Nanobody variants against ribosome-binding factor A

The target, ribosome-binding factor A from Chloroflexota: MGRVRGINQKRVAERLHLSIASLISSGMRDVRLNLVTVTHVNVDRELEHANVWVCAPSQGKDRSDQVLSALTGAAGFVRHELASKLKLRRIPQLHFHWDFTPDKAAQIEKIIDGISDSYEDSRVKGNS

The starting nanobody: AVQLQASGGGFVQPGGSLRLSCAASGFTGIINVMGWFRQAPGKEREFVSAIIWFNGVTYYADSVKGRFTISRDNSKNTVYLQMNSLRAEDTATYYCAAKISTYLPGGPYTRKYYWGQGTQVTVSS

The target site combines a sheet face, bearing His40, Asn51, Trp53, His95 and His97, with a helix around Ile108, Ile111 and Ile112 and its flanking loops. All structures and binding effects here are computed predictions, not measurements. Numbering runs sequentially along each chain and follows no antibody scheme. Each step alters the best nanobody so far, the parent sequence.

The first step changes proline 108 to glycine in CDR3. The starting nanobody has no reliable pose, so the proline's contacts are unknown. The predicted effect is strongly favorable for binding, and this becomes the parent sequence. The glycine only grazes target Gln93, His95 and residues 124 to 126, so the gain probably comes from freeing the loop's backbone.

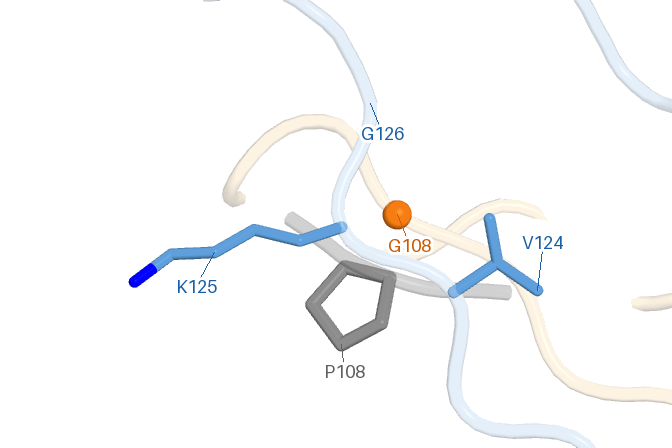
Proline 108 (gray) to glycine (orange), with target Val124, Lys125 and Gly126 in blue. Throughout, dashed lines are the polar contacts of just the one model drawn; the text follows the consensus of the predictions, so the two can differ.

Next come asparagine 55 to histidine in CDR2 and tyrosine 113 to isoleucine in CDR3. The asparagine hydrogen-bonds to target Thr101, and the tyrosine rests on target Ile111 and Ile115. With both replacements, predicted affinity decreases. In a shifted pose, the histidine bonds to target Asp99 and the isoleucine meets Ile115 and Ser118; either could be responsible.

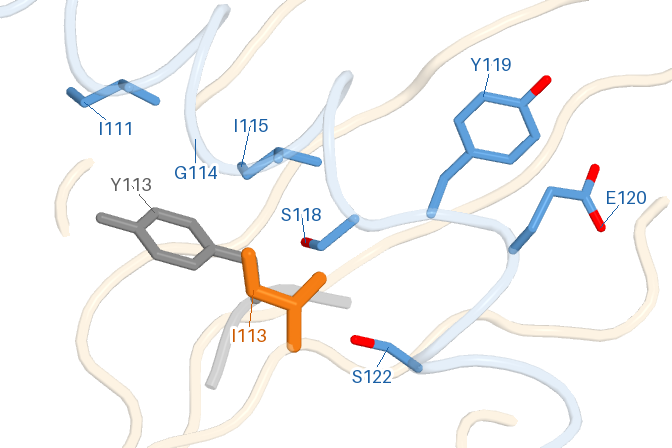
Tyrosine 113 to isoleucine, with target Ile111, Ile115 and Ser118.

Phenylalanine 54 to valine removes a CDR2 ring lying against target His40, Trp53 and Asp99. The variant is modelled as affinity-reducing. Valine keeps the first two contacts but loses Asp99 as the nanobody shifts, suggesting it is too small to cover this patch.

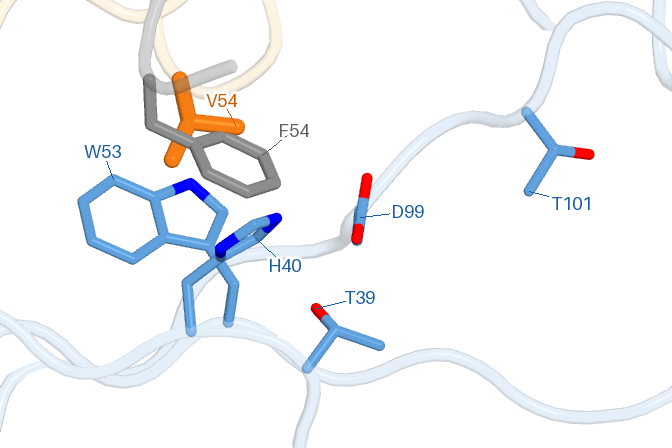
Phenylalanine 54 to valine, with target His40, Trp53 and Asp99.

Phenylalanine 54 to leucine is then paired with isoleucine 30 to leucine in CDR1, where the isoleucine touches target Asn51, Trp53 and His97. Introduced into the parent sequence, they produce a large predicted loss in binding. No dependable pose remains. Both positions stay hydrophobic, so shape probably matters at one or both.

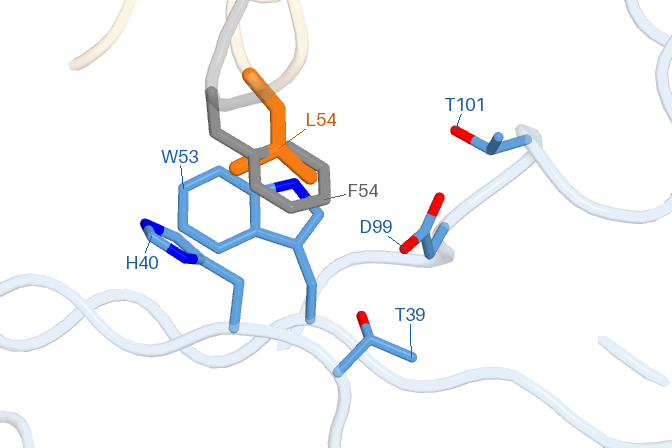
Phenylalanine 54 to leucine, with target His40, Trp53 and Asp99.

Glycine 107 to glutamate alters a CDR3 residue that skims target Gln93, His95, Val124 and Gly126. The computed effect is strongly unfavorable for binding, and the pose becomes uncertain. The loop may need glycine's flexibility, or lack room for a charged side chain.

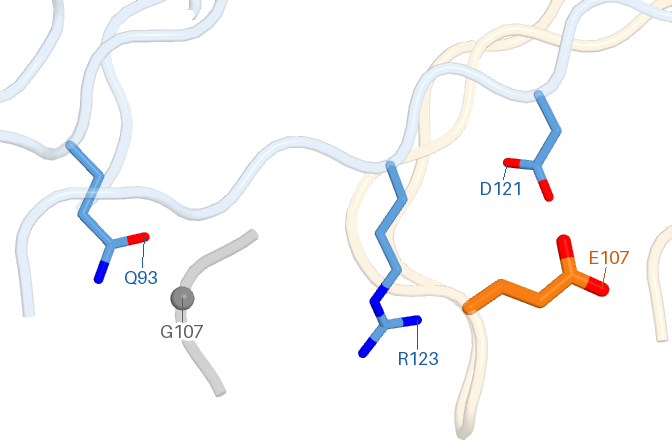
Glycine 107 to glutamate, overlaid on the parent pose, with target Gln93, Asp121 and Arg123.

Tyrosine 103 to lysine replaces a CDR3 residue that lies against target His49 and His95 and hydrogen-bonds to Asn51. As a result, expected affinity falls sharply, and the nanobody cannot be placed reliably. A flexible cation is presumably a poor substitute for a flat ring against histidines.

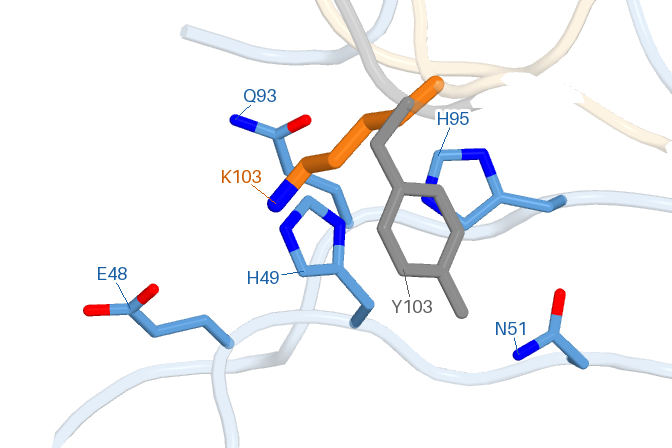
Tyrosine 103 to lysine, overlaid on the parent pose, with target His49, Asn51 and His95.

Tyrosine 103 to serine keeps a hydroxyl at that same position. This variant is predicted to be strongly affinity-reducing, again without a settled pose. Serine has no ring and is probably too short to reach target Asn51.

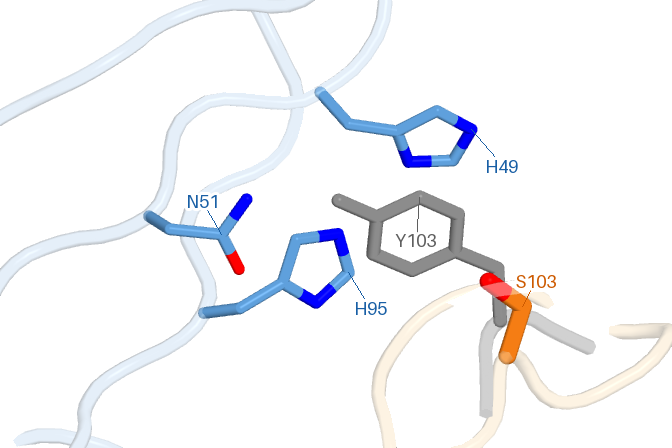
Tyrosine 103 to serine, overlaid on the parent pose, with target His49, Asn51 and His95.

The next step combines phenylalanine 54 to methionine with tyrosine 109 to tryptophan. This CDR3 tyrosine touches target His95 and Val124 and hydrogen-bonds to the backbones of Phe96 and Val124. In the parent sequence, the pair produces a large computed loss in binding. With no trustworthy pose, the lost ring and the enlarged one are both suspects.

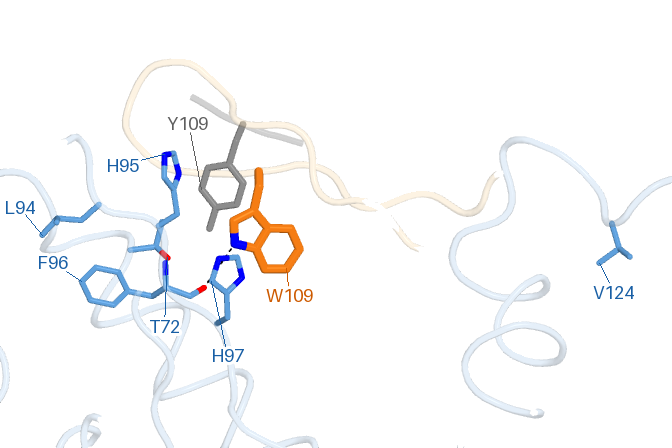
Tyrosine 109 to tryptophan, with target His95, Phe96 and Val124.

Serine 101 to arginine enlarges a CDR3 residue that just brushes target His97. The modelled effect is strongly unfavorable for binding and leaves no clear pose. Arginine's bulk or charge may be hard to accommodate so near the sheet.

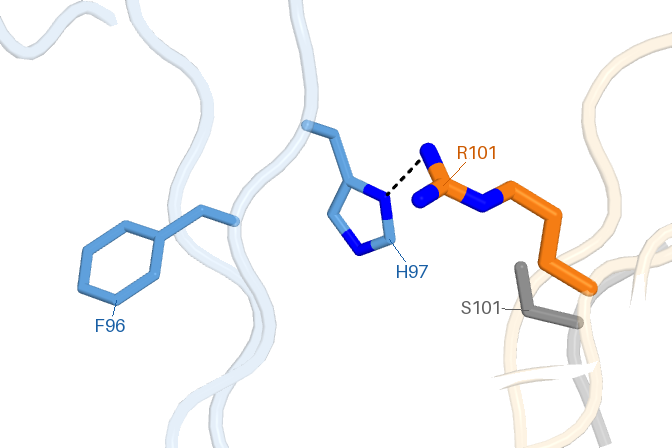
Serine 101 to arginine, with target Phe96 and His97.

Valine 33 to isoleucine adds one carbon to a CDR1 side chain resting on target Ile112. Predicted affinity increases as a result, and the replacement joins the parent sequence. Isoleucine keeps that contact, perhaps filling the space against the helix more snugly, while nanobody Tyr109 picks up target His97.

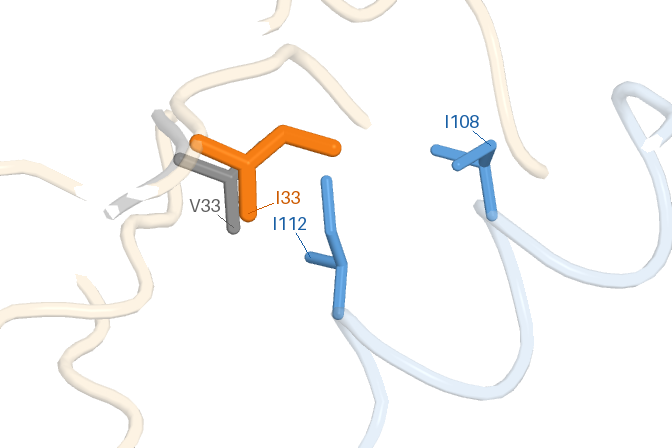
Valine 33 to isoleucine, with target Ile108 and Ile112.

Phenylalanine 54 to leucine returns, now with tyrosine 113 to valine. The phenylalanine still covers its patch, while the tyrosine now bonds to the backbone of target Ile111 and touches Ile111, Ile112, Gly114 and Asp117. Together the replacements produce a large predicted loss in binding, with no credible pose. Losing the ring at 54 is a plausible cause, though it is not isolated here.

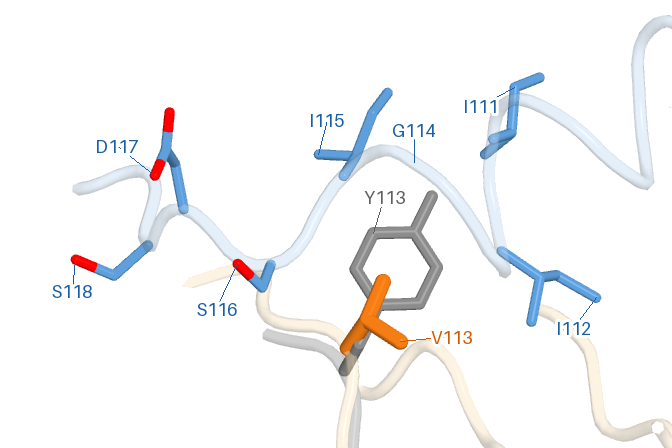
Tyrosine 113 to valine, with target Ile111, Ile112, Gly114 and Asp117.

Phenylalanine 54 to methionine is then made alone, against target His40, Trp53 and Asp99. Its predicted effect is strongly unfavorable for binding. Like valine, methionine loses Asp99 and the pose moves. Since a longer hydrophobic chain does not help, the flat ring itself seems to matter.

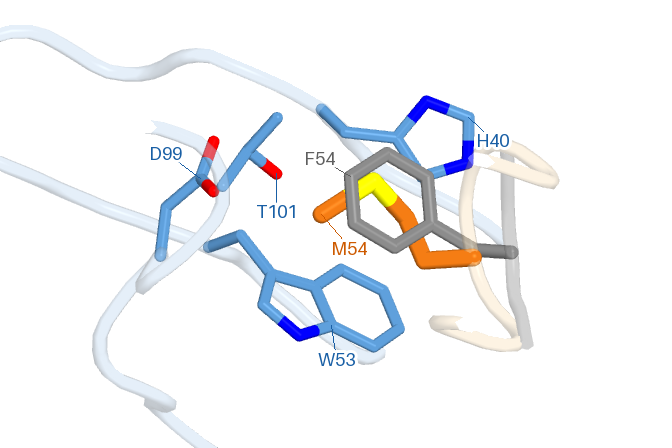
Phenylalanine 54 to methionine, with target His40, Trp53 and Asp99.

Tyrosine 103 to histidine comes with leucine 104 to tyrosine. The original tyrosine engages target His49, Asn51 and His95, whereas the leucine has no lasting contact. Computed affinity drops steeply, and no pose is well defined. This fits the earlier sensitivity of position 103, although its neighbor may contribute.

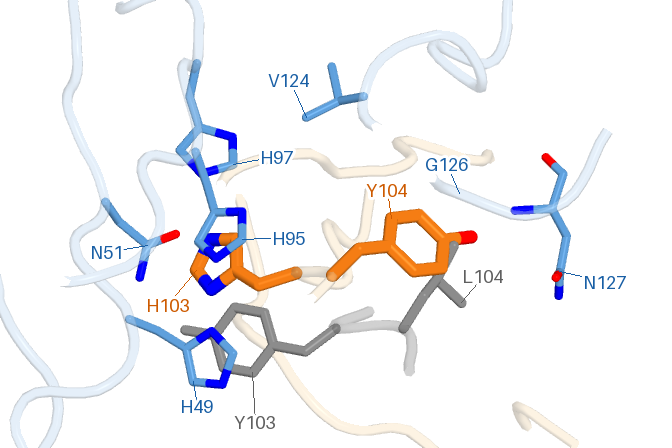
Tyrosine 103 to histidine and leucine 104 to tyrosine, overlaid on the parent pose, with target His49, Asn51 and His95.

Tyrosine 109 to threonine shortens a residue that contacts target His95, His97 and Val124 and bonds to the Phe96 backbone. The variant is modelled as roughly affinity-neutral and is not kept. Threonine hydrogen-bonds to target His95, and a shift brings nanobody Phe37 and Tyr113 onto target Ile115, possibly compensating for the ring.

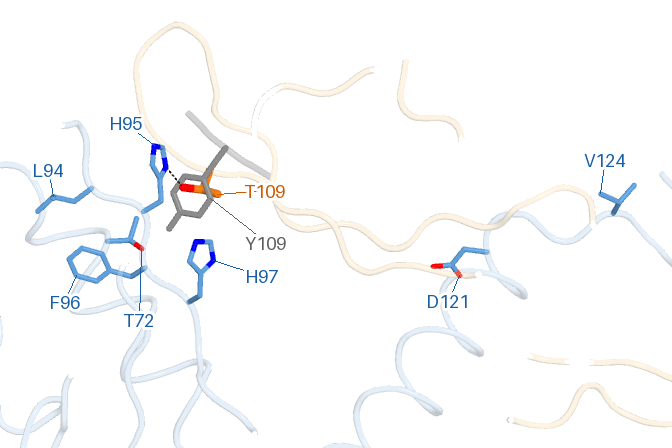
Tyrosine 109 to threonine, with target His95, Phe96 and His97.

Leucine 104 to asparagine, at a position with no steady partner, accompanies tyrosine 113 to phenylalanine, where the tyrosine bonds to the target Ile111 backbone. In the parent sequence, they produce a predicted loss in binding. The asparagine finds no partner either, and the phenylalanine lies on target Ile115 and Ser118 in a shifted pose. The missing hydroxyl or an altered loop could account for the loss.

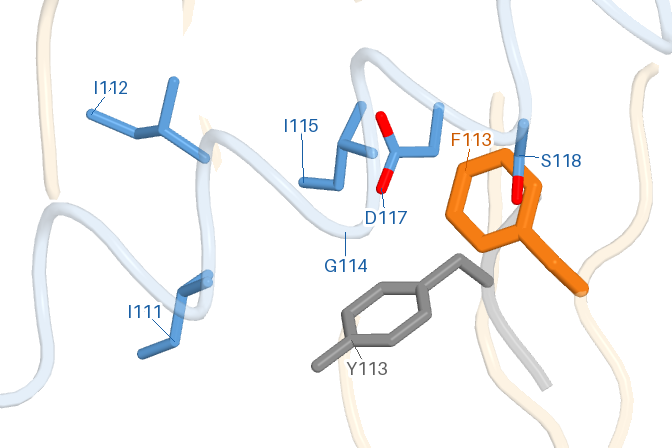
Tyrosine 113 to phenylalanine, with target Ile111, Ile115 and Ser118.

Glycine 106 to leucine adds bulk at a CDR3 position with no persistent target contact. The expected effect is unfavorable for binding. Leucine makes no steady contact either, but the pose shifts and nanobody Tyr113 loses its bond to target Ile111, suggesting an indirect effect through loop shape.

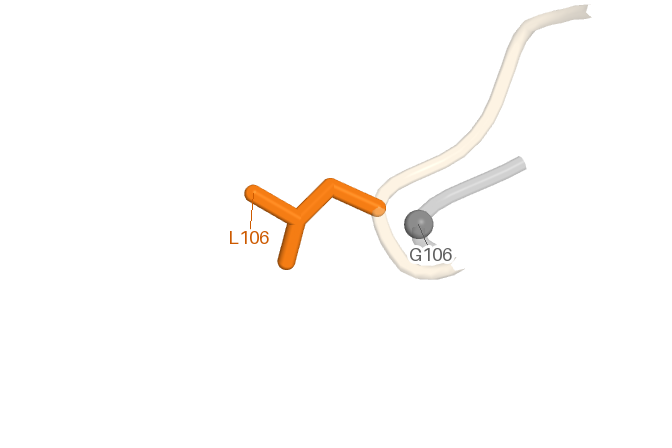
Glycine 106 to leucine, with no target residue near enough to draw.

Tyrosine 113 to serine removes the ring from target Ile111, Ile112, Gly114 and Asp117. Predicted affinity roughly holds, and the parent sequence keeps its tyrosine. Serine bonds to the backbones of target Ile112 and Gly114, and nanobody Arg111 gains a bond to target His97. These polar contacts may offset the lost packing.

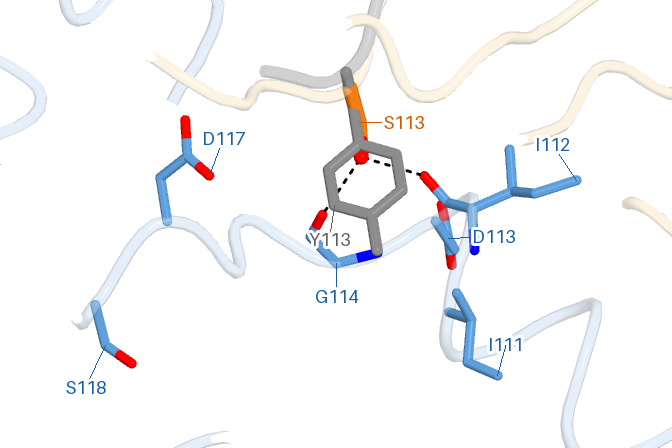
Tyrosine 113 to serine, with target Ile111, Ile112 and Gly114.

Alanine 50 to tyrosine in CDR2 is paired with glycine 106 to serine. The alanine scarcely reaches target Ile108 and Ile112, and the glycine has no regular partner. The variant is predicted to be affinity-enhancing and is carried forward. The tyrosine lies along target Lys104, Gln107 and Ile108 and bonds to the Lys104 backbone, while the serine makes no steady contact. As the pose adjusts, nanobody Ile33, Val57 and Tyr113 gain contacts on the helix, although Tyr113 loses its hydrogen bond there. Better coverage of the helix is the likely explanation, but neither replacement is tested alone.

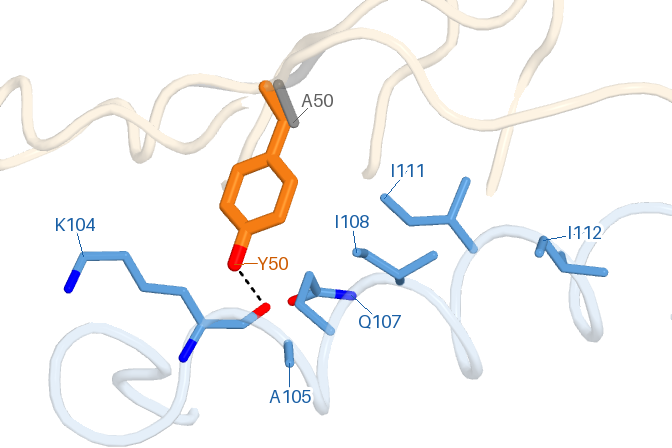
Alanine 50 to tyrosine, with target Lys104, Gln107 and Ile108.

The best design carries Ile33, Tyr50, Ser106 and Gly108, and is predicted to bind far better than the start, in a well-defined pose: AVQLQASGGGFVQPGGSLRLSCAASGFTGIINIMGWFRQAPGKEREFVSYIIWFNGVTYYADSVKGRFTISRDNSKNTVYLQMNSLRAEDTATYYCAAKISTYLPSGGYTRKYYWGQGTQVTVSS

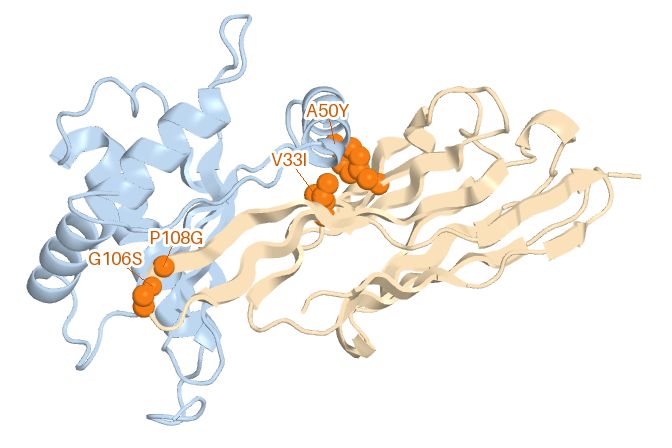
The final complex, with the target pale blue, the nanobody pale orange and side chains differing from the start as orange spheres.

The predictions favor a binder that holds both sheet and helix. On the sheet, they favor aromatic rings at nanobody positions 54 and 103: phenylalanine against target His40, Trp53 and Asp99, and tyrosine against target His49 and His95 with a hydrogen bond to Asn51. Nanobody Ile30 adds hydrophobic contact on the same face. On the helix, they favor ample hydrophobic side chains, with nanobody Ile33 and probably Tyr50 joining Phe37, Phe47, Tyr59 and Trp115 around the target's isoleucines. Beyond the helix, nanobody Arg111 forms a modelled salt bridge with target Asp121, though that position is never varied.

Nanobody positions 109 and 113 are more forgiving, each accepting a small hydroxyl side chain with little predicted change. The things to avoid, by these predictions, are non-aromatic residues at 54 or 103, proline at 108, and bulky or charged additions at the small CDR3 positions: arginine at 101, leucine at 106 and glutamate at 107.